The target was a Sporulation initiation factor Spo0A C-terminal domain-containing protein from Lachnospiraceae, possibly just one domain of the full protein. The site was a mostly helical surface with adjoining loops, mixing hydrophobic and charged side chains.

Target sequence: MREKNIYEKIAEKYNTTPEEVRREMQIAIDTGFDNPDPAVQEEWKKMTLKGERPTPEEVINYAVKKTKRKIKI

Starting antibody Fv: VH: QVQLVESGGGVVQPGRSLRLSCAASGFIFMVSQMHWVRQAPGKGLEWVAVILALLDQTYSVDSVKGRFTISRDNSKNTLFLQMNSLRAEDTAVYYCAKDTSQGGRSNAFDVWGQGTTVTVSS VL: QSVLTQPPSVSAAPGQKVTISCSGSSSNIGRYSVSWYQQLPGTAPKLLIYDNNQRPSGIPDRFSGSKSGTSTTLGITGLQTGDEADYYCGTLDSKLWGLVFGGGTKLTVL

Modelled complex:
Amino acid sequence: MREKNIYEKIAEKYNTTPEEVRREMQIAIDTGFDNPDPAVQEEWKKMTLKGERPTPEEVINYAVKKTKRKIKI
Amino acid sequence: QVQLVESGGGVVQPGRSLRLSCAASGFIFMVSQMHWVRQAPGKGLEWVAVILALLDQTYSVDSVKGRFTISRDNSKNTLFLQMNSLRAEDTAVYYCAKDTSQGGRSNAFDVWGQGTTVTVSS
Amino acid sequence: QSVLTQPPSVSAAPGQKVTISCSGSSSNIGRYSVSWYQQLPGTAPKLLIYDNNQRPSGIPDRFSGSKSGTSTTLGITGLQTGDEADYYCGTLDSKLWGLVFGGGTKLTVL
């Protein structure tokens, strides 16, 4: 059995779809990215972004590397 | 059936600590922005703190910085507020609140708990 | 003293319309989306309006929101006695680096 990705694991736990999970992640990320707190903005600046705004994949990869562990669900 | 349930309130003396919990169900907790909001007796709402999705970035109102720490355990769907060095002015009903997934960049609270009461008095 | 100013109270008769104002500045309402909350006596707040003028599912269209410049207004038509509550505006503030609420407005339905 192939190991489920993080979107699939969360979707199964909450009885929804991986696409909906990803959409909700992006909404939460966008809210956090627009937070005016300088300490919050310093953390966002540590990421290399392909576009103007962070994607769920970029945030997850950053979180995994920063903590040296997989994100728990 | 989205639900938030606070617990851990009580009566404590100034200078003491208290830890509030908020049990969450019915939504994707680990990717949600979660808040604490308080309301002193007979007063209005005061935002206290937020924990952001995934990276657990946090921010709080100046009056509680250095004393209060917001955190969460995604495996237990539980939000926490650690309150140290409590003062009389911290006396309030403490609500946990979920940021809405409907508003994009909105910081609007679509789900609230019923609150837990913290009283700081000698 | 909140940085968002609301009248302390408003009143109107059943069936009438009322508006509740919320005045801020360029560091808050002028920059960020506004939300409105209803708090019935003895209960937790409930979201009425988000993103300035959007209603969550389950909120009737007799509740409306608008924003102009650094001010926002909650409108309530067809007033019912069950609308007696405290009403709060809320938004981000860039100078305080966080969320702020107005001081609240008590609505009385006479």
């Amino acid at each position: 059995m192939r190991e489920k990705n993080i979107y699939e694991k969360i979707a199964e736990k909450y009885n929804t779809t991986p696409e909906e999970v990803r959409r909700e992640m992006q909404i939460a990320i966008d809210t956090g990215f627009d937070n005016p707190d300088p300490a919050v903005q310093e953390e966002w600046k540590k990421m290399t972004l392909k576009g103007e705004r962070p994607t769920p994949e970029e945030v997850i990869n950053y979180a995994v590397k920063k903590t040296k562990r997989k994100i728990k669900i | 059936q989205v639900q938030l349930v606070e617990s851990g309130g009580g009566v404590v003396q100034p200078g003491r600590s208290l830890r509030l919990s908020c049990a969450a169900s019915g939504f994707i907790f680990m990717v949600s922005q979660m808040h604490w909001v308080r309301q002193a007796p007979g007063k209005g709402l005061e935002w206290v703190a937020v924990i952001l999705a995934l990276l657990d970035q946090t921010y709080s109102v100046d009056s509680v910085k250095g004393r209060f720490t917001i955190s969460r355990d995604n495996s237990k769907n539980t939000l926490f507020l650690q309150m140290n060095s409590l003062r009389a002015e911290d006396t309030a009903v403490y609500y946990c609140a979920k940021d809405t997934s409907q508003g994009g960049r909105s910081n609007a609270f679509d789900v609230w708990g019923q609150g837990t009461t913290v009283t700081v008095s000698s | 003293q909140s940085v968002l100013t609301q009248p302390p109270s408003v009143s109107a008769a059943p069936g009438q319309k009322v508006t509740i104002s919320c005045s801020g500045s360029s560091s808050n309402i002028g920059r960020y989306s506004v939300s409105w909350y209803q708090q019935l006596p003895g209960t937790a707040p409930k979201l009425l309006i988000y993103d300035n003028n959007q209603r969550p599912s389950g909120i009737p269209d007799r509740f409306s929101g608008s924003k102009s410049g650094t001010s926002t207004t909650l409108g309530i038509t067809g007033l019912q006695t069950g609308d007696e509550a405290d009403y709060y505006c809320g938004t981000l503030d860039s100078k305080l680096w966080g969320l702020v609420f107005g001081g609240g407005t008590k609505l009385t339905v006479l």

Numbering runs sequentially along each chain, without an antibody numbering scheme. All structures and outcomes here were computed, and none was tested experimentally. Each round was compared with the current lead, initially the starting Fv.

## Round 1: heavy-chain Arg105Asn

With Arg105Asn in heavy-chain CDR3, binding was predicted to be poorer. The substitution removed a positive charge, but neither Fv could be placed reliably on the target, so no particular contact could be blamed. Arginine stayed.

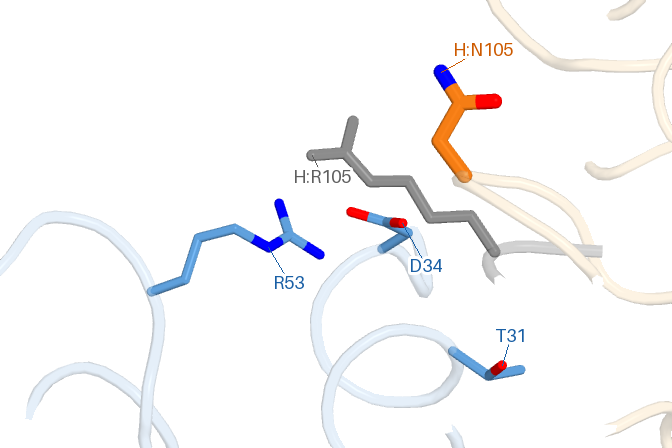
Heavy-chain Arg105Asn, with the old side chain in gray, the new one in orange, and target Thr31, Asp34 and Arg53 in blue. These views use one predicted model apiece and draw its polar contacts as dashes; some don't hold up in repeat predictions, and the text doesn't count them.

## Round 2: light-chain Asp93Glu

Put simply, Asp93Glu in light-chain CDR3 left predicted binding about where it was. It lengthened the side chain while preserving the charge. The binding geometry remained uncertain, and the substitution was not kept.

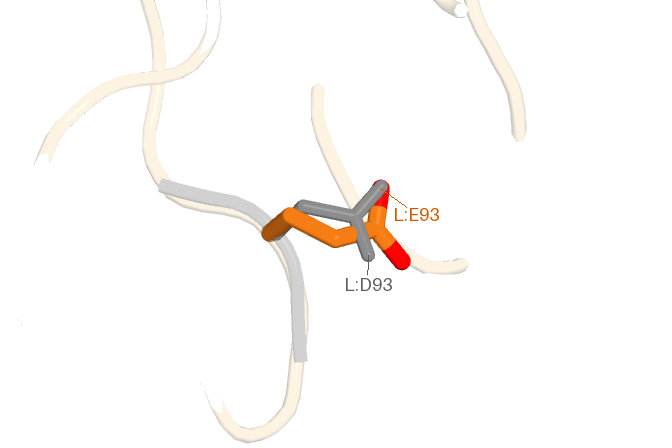
Light-chain Asp93Glu, with no target residue near enough to draw.

## Round 3: heavy-chain Phe29Pro/Thr100Asn, light-chain Ser94Tyr

When these three substitutions were introduced, the prediction was looser binding. They altered heavy-chain CDR1 and both CDR3 loops at once, and there was no trustworthy complex to explain the loss. All three were dropped.

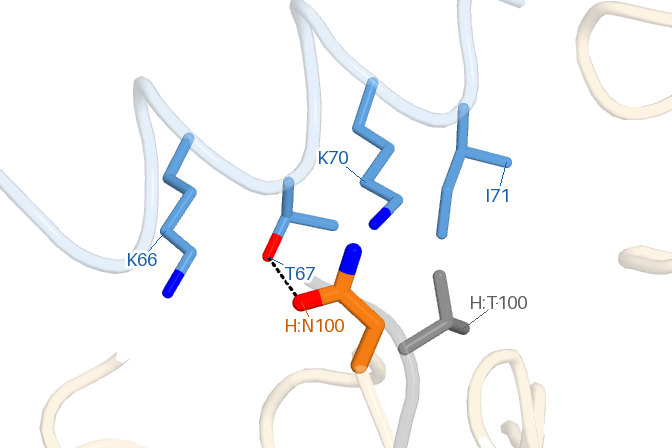
Heavy-chain Thr100Asn with target Lys66, Thr67, Lys70 and Ile71.

## Round 4: heavy-chain Phe29Ile

The computed outcome of Phe29Ile was a less stable complex. The aromatic ring may have helped shape heavy-chain CDR1, though without a dependable pose that was only a guess. The starting Fv remained the current lead.

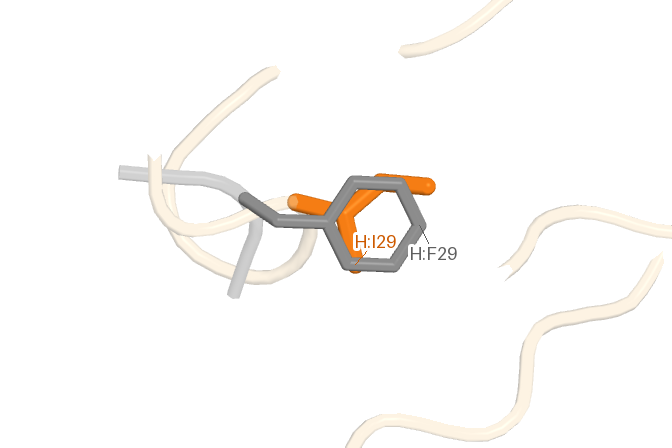
Heavy-chain Phe29Ile, with no target residue within drawing range.

## Round 5: light-chain Trp97Ser

With Trp97Ser in light-chain CDR3, binding was expected to be far better. The Fv now took up a well-defined position, with the serine resting against target Asp37. A plausible reading was that the bulky indole had obstructed the approach to this target loop, where a small polar side chain could fit. This variant became the current lead.

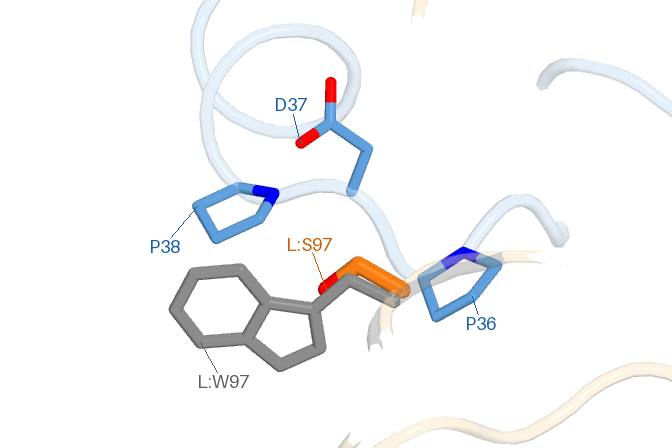
Light-chain Trp97Ser with target Pro36, Asp37 and Pro38.

## Round 6: heavy-chain Gln33Asn

In short, Gln33Asn in heavy-chain CDR1 made the modelled Fv stick far more tightly. Glutamine had hydrogen-bonded to the backbone of target Ala28 and lain against Ala28 and Thr31. Asparagine kept both Ala28 interactions and formed a hydrogen bond to Thr31.

Nearby, heavy-chain Met30 gained contact with target Tyr14, and heavy-chain Val31 with target Glu24. Offering the same amide on a side chain one methylene shorter probably let the whole loop sit closer. The substitution was carried forward.

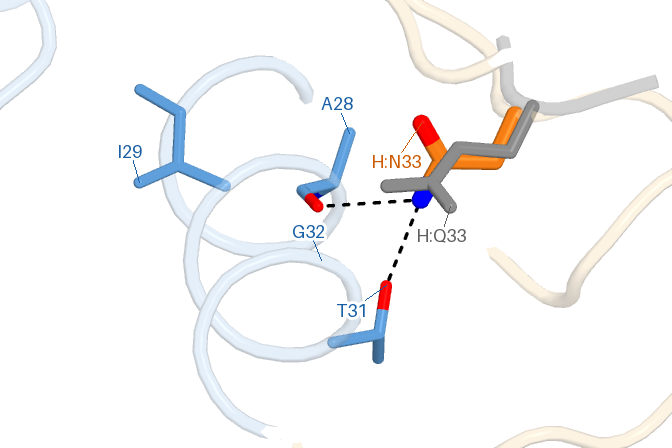
Heavy-chain Gln33Asn with target Ala28, Ile29, Thr31 and Gly32.

## Round 7: heavy-chain Met30Ser/Gln57Leu/Gln102Gly

Introducing Met30Ser/Gln57Leu/Gln102Gly, one substitution per heavy-chain CDR, gave steady predicted binding. Methionine had reached target Ile10, Tyr14 and Ile73, whereas serine reached only Ile73. Leu57 met target Val40 and Glu43 as glutamine had, and position 102 still only grazed target Ile27. Heavy-chain Ser101 also lost its contact with target Glu24.

The contacts did not explain why thinner packing cost so little. The current lead was unchanged.

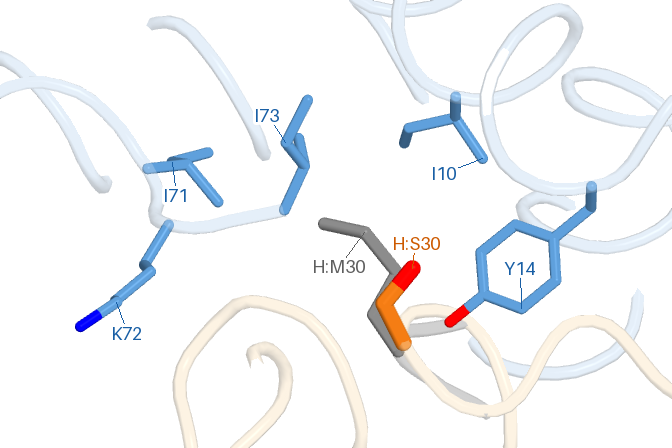
Heavy-chain Met30Ser with target Ile10, Tyr14, Ile71, Lys72 and Ile73.

## Round 8: heavy-chain Ile28Val/Gln102Tyr, light-chain Ser97Thr

The outcome of this trio was a complex of much the same computed stability. Heavy-chain Val28 held on to target Tyr14 but lost isoleucine's reach to Val21 and Glu24, while heavy-chain Tyr102 stayed marginal to target Ile27.

Light-chain Thr97 settled against target Pro36 and Asp37, which serine only skimmed in the current lead, and heavy-chain Asn77 gained contact with target Tyr14. Gains and losses may have cancelled, and the set was not adopted.

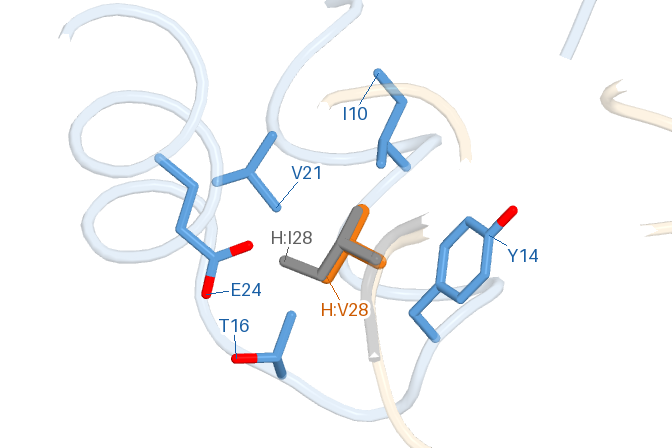
Heavy-chain Ile28Val with target Ile10, Tyr14, Thr16, Val21 and Glu24.

## Round 9: light-chain Asp93Glu

When Asp93Glu was made in this newer background, predicted binding was again comparable. Either acid merely brushed target Pro36, so the extra methylene apparently had little to engage. Aspartate stayed.

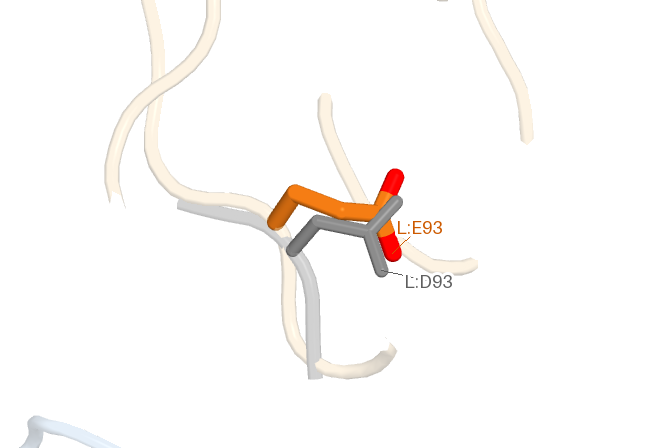
Light-chain Asp93Glu, with no target residue close enough to show.

## Round 10: heavy-chain Phe29Trp

Put simply, the Fv with Phe29Trp was expected to stick much as before. The larger CDR1 ring turned a glancing contact with target Tyr14 into real packing, but the salt bridge between heavy-chain Arg105 and target Asp34 disappeared. One change may have offset the other, and phenylalanine was retained.

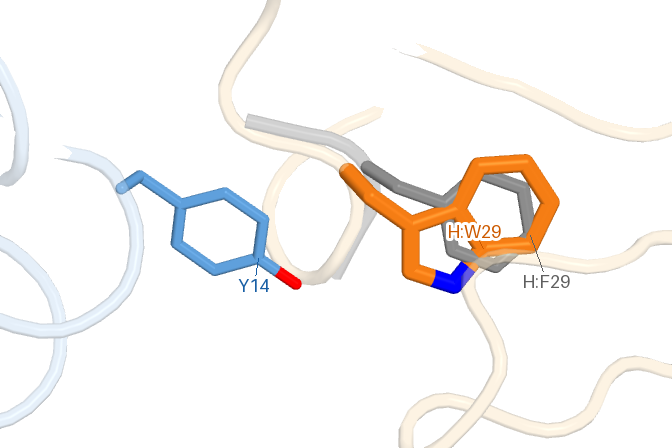
Heavy-chain Phe29Trp with target Tyr14.

## Round 11: heavy-chain Arg105Glu

Introducing Arg105Glu gave far looser predicted binding. Arginine had formed a salt bridge with target Asp34 and leaned on target Asp30 and Arg53, despite sharing the latter's charge. Glutamate scarcely reached Asp34, and heavy-chain Met30 lost contact with target Tyr14.

The reversal probably replaced attraction to two target acids with repulsion. Together with the loss for neutral asparagine in round 1, this suggested that the positive charge mattered. Arginine was kept.

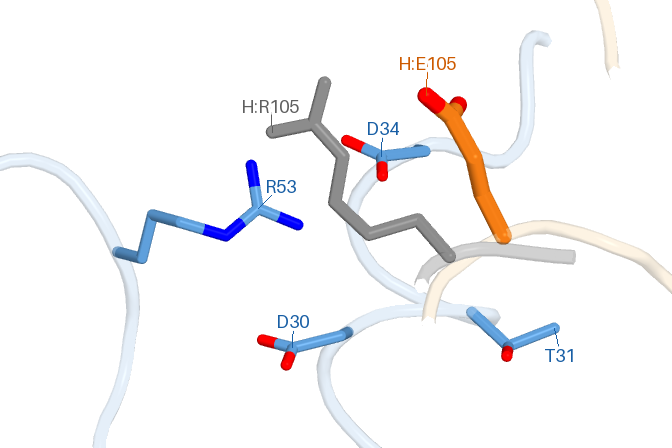
Heavy-chain Arg105Glu with target Asp30, Thr31, Asp34 and Arg53.

## Round 12: heavy-chain Val31Asp

The modelled outcome of Val31Asp was a severely destabilized complex. This CDR1 valine had nestled against target Glu24 and Met25, and with aspartate the Fv could no longer be positioned reliably. A carboxylate was presumably a poor neighbour for another acid and a hydrophobic methionine. The variant was discarded.

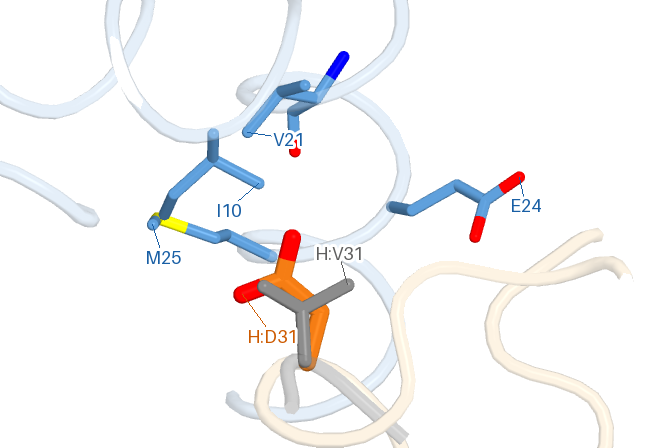
Heavy-chain Val31Asp with target Ile10, Val21, Glu24 and Met25.

## Round 13: heavy-chain Ser106Ala

With Ser106Ala in heavy-chain CDR3, binding was predicted to be comparable. Both residues made only faint contact with target Thr31, suggesting that the hydroxyl contributed little. The current lead stood.

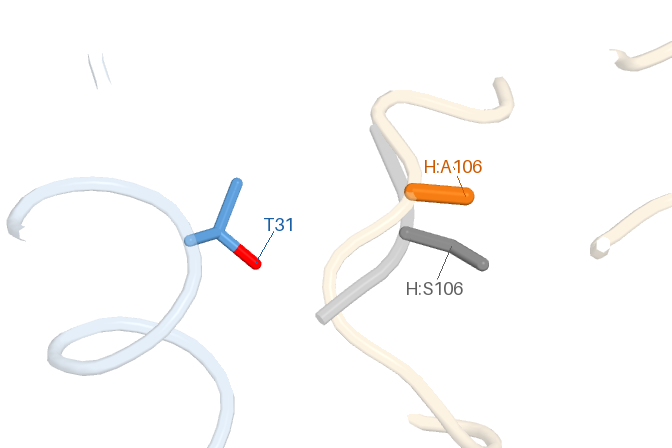
Heavy-chain Ser106Ala with target Thr31.

## Round 14: heavy-chain Asn33Asp

In plain terms, Asn33Asp made the modelled Fv stick far less tightly. Asparagine had hydrogen-bonded to target Thr31 and the Ala28 backbone. Aspartate instead formed a salt bridge with target Arg69, in a different binding pose.

Aspartate has nearly the same shape but carries a charge and lacks the amide's hydrogen-bond donor, which likely made the earlier arrangement unfavorable. Asparagine stayed.

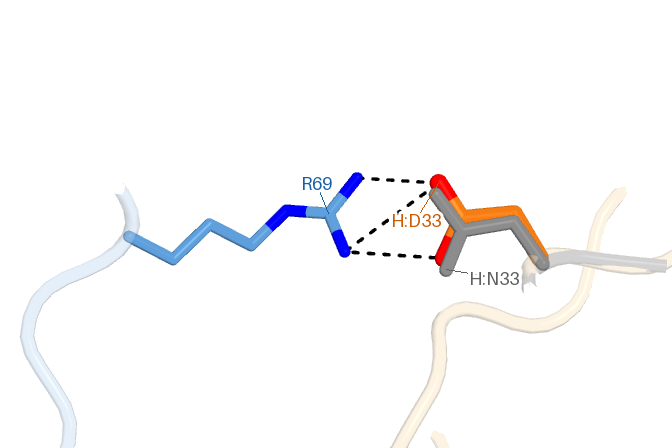
Heavy-chain Asn33Asp with target Arg69.

## Round 15: heavy-chain Phe27Tyr/Asn33Thr/Asn107Asp

When Phe27Tyr/Asn33Thr/Asn107Asp was introduced, the prediction was much looser binding, with no credible placement of the Fv. Phe27 in CDR1 and Asn107 in CDR3 had only skirted target Tyr14 and Thr31, respectively. Losing the hydrogen-bonding amide of Asn33 was therefore the natural suspect, but this combination could not isolate it. None was kept.

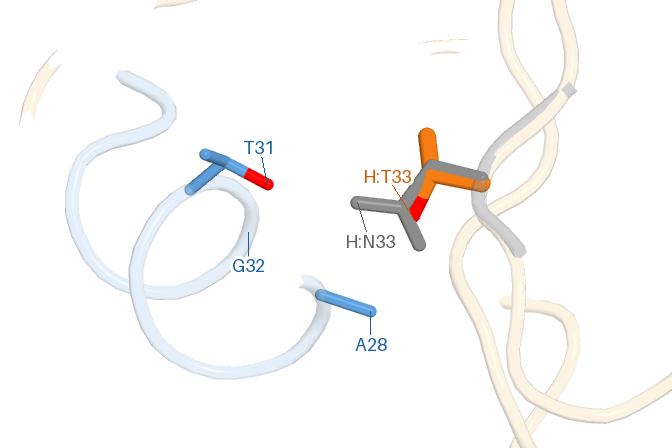
Heavy-chain Asn33Thr with target Ala28, Thr31 and Gly32.

## Round 16: heavy-chain Gln57Leu/Tyr59Arg, light-chain Gly98Ser

The computed outcome of these substitutions was a more stable complex. In heavy-chain CDR2, Arg59 preserved tyrosine's packing against target Asp37 and added a salt bridge to it, while Leu57 kept contact with target Glu43 but lost Val40. Light-chain Ser98 made no consistent contact, where glycine had grazed target Pro36.

The new charge pair was a plausible explanation, although Tyr59Arg was never tried alone. All three entered the current lead.

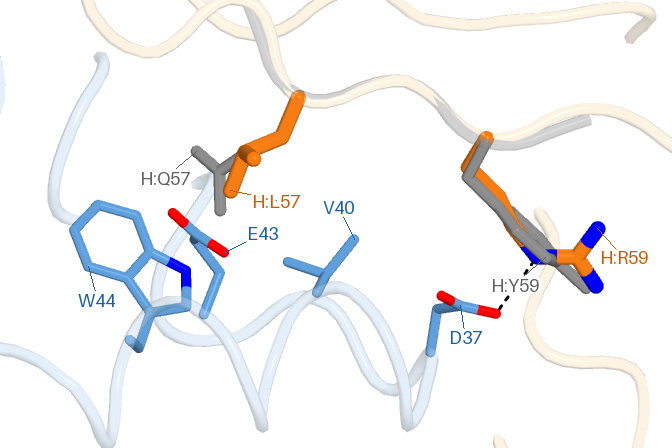
Heavy-chain Gln57Leu/Tyr59Arg with target Asp37, Val40, Glu43 and Trp44.

## Round 17: heavy-chain Phe29Leu/Asn107His, light-chain Tyr32Glu

With these three substitutions, binding was expected to be far poorer, and the pose became uncertain. The old contacts were too slight to explain this: heavy-chain Phe29 had brushed target Tyr14, heavy-chain Asn107 target Thr31, and Tyr32 in light-chain CDR1 target Asp34 and Pro36.

A new acid near target Asp34 or altered loop shapes might have contributed. The set was rejected.

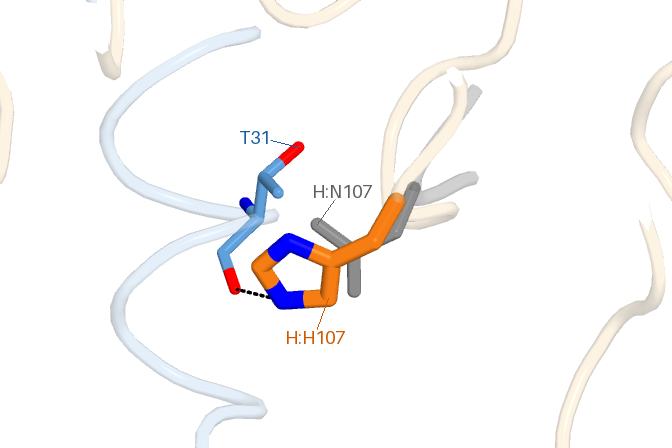
Heavy-chain Asn107His with target Thr31.

## The resulting design

The round 16 variant ranked best overall, with a confidently modelled interface and far better predicted binding than the start. It carried heavy-chain Gln33Asn/Gln57Leu/Tyr59Arg and light-chain Trp97Ser/Gly98Ser.

Final sequence: VH: QVQLVESGGGVVQPGRSLRLSCAASGFIFMVSNMHWVRQAPGKGLEWVAVILALLDLTRSVDSVKGRFTISRDNSKNTLFLQMNSLRAEDTAVYYCAKDTSQGGRSNAFDVWGQGTTVTVSS VL: QSVLTQPPSVSAAPGQKVTISCSGSSSNIGRYSVSWYQQLPGTAPKLLIYDNNQRPSGIPDRFSGSKSGTSTTLGITGLQTGDEADYYCGTLDSKLSSLVFGGGTKLTVL

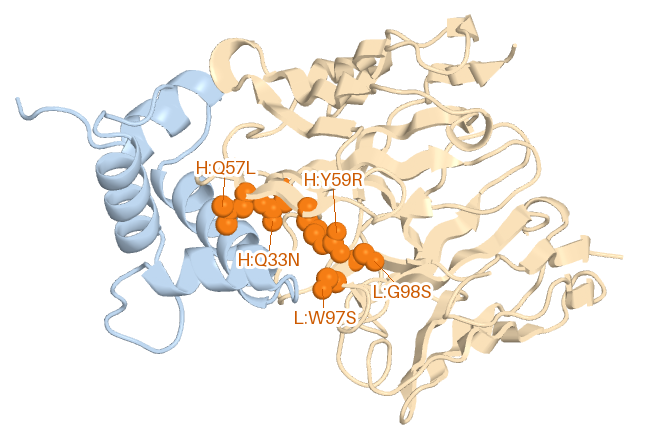
The whole final complex, with the target in pale blue, the binder in pale orange, and side chains that differ from the start as orange spheres.

The predictions favored an interface carried mostly by the heavy chain. In its CDR1, Asn33 offered a short, neutral amide to the backbone of target Ala28, although its bond to target Thr31 was not evident in the final complex. Hydrophobic Val31 covered target Glu24 and Met25, while Ile28 and Met30 packed around target Tyr14 and tolerated smaller replacements in combinations.

Heavy-chain Leu52, Leu54 and Leu55 covered a largely nonpolar target patch including Ile29, Gly32, Trp44, Val59 and Tyr62. Heavy-chain Asn74, Asn77 and Ser101 added hydrogen bonds to target Lys13, Tyr14 and Arg23, respectively. None of these six positions was varied, so their roles rested on the structure alone.

Toward the target's acids, the predictions favored heavy-chain Arg105 opposite Asp34 and, less certainly, heavy-chain Arg59 opposite Asp37, along with a small polar residue at light-chain position 97. They argued against tryptophan at that light-chain position, and against acidic side chains at heavy-chain positions 31, 33 and 105.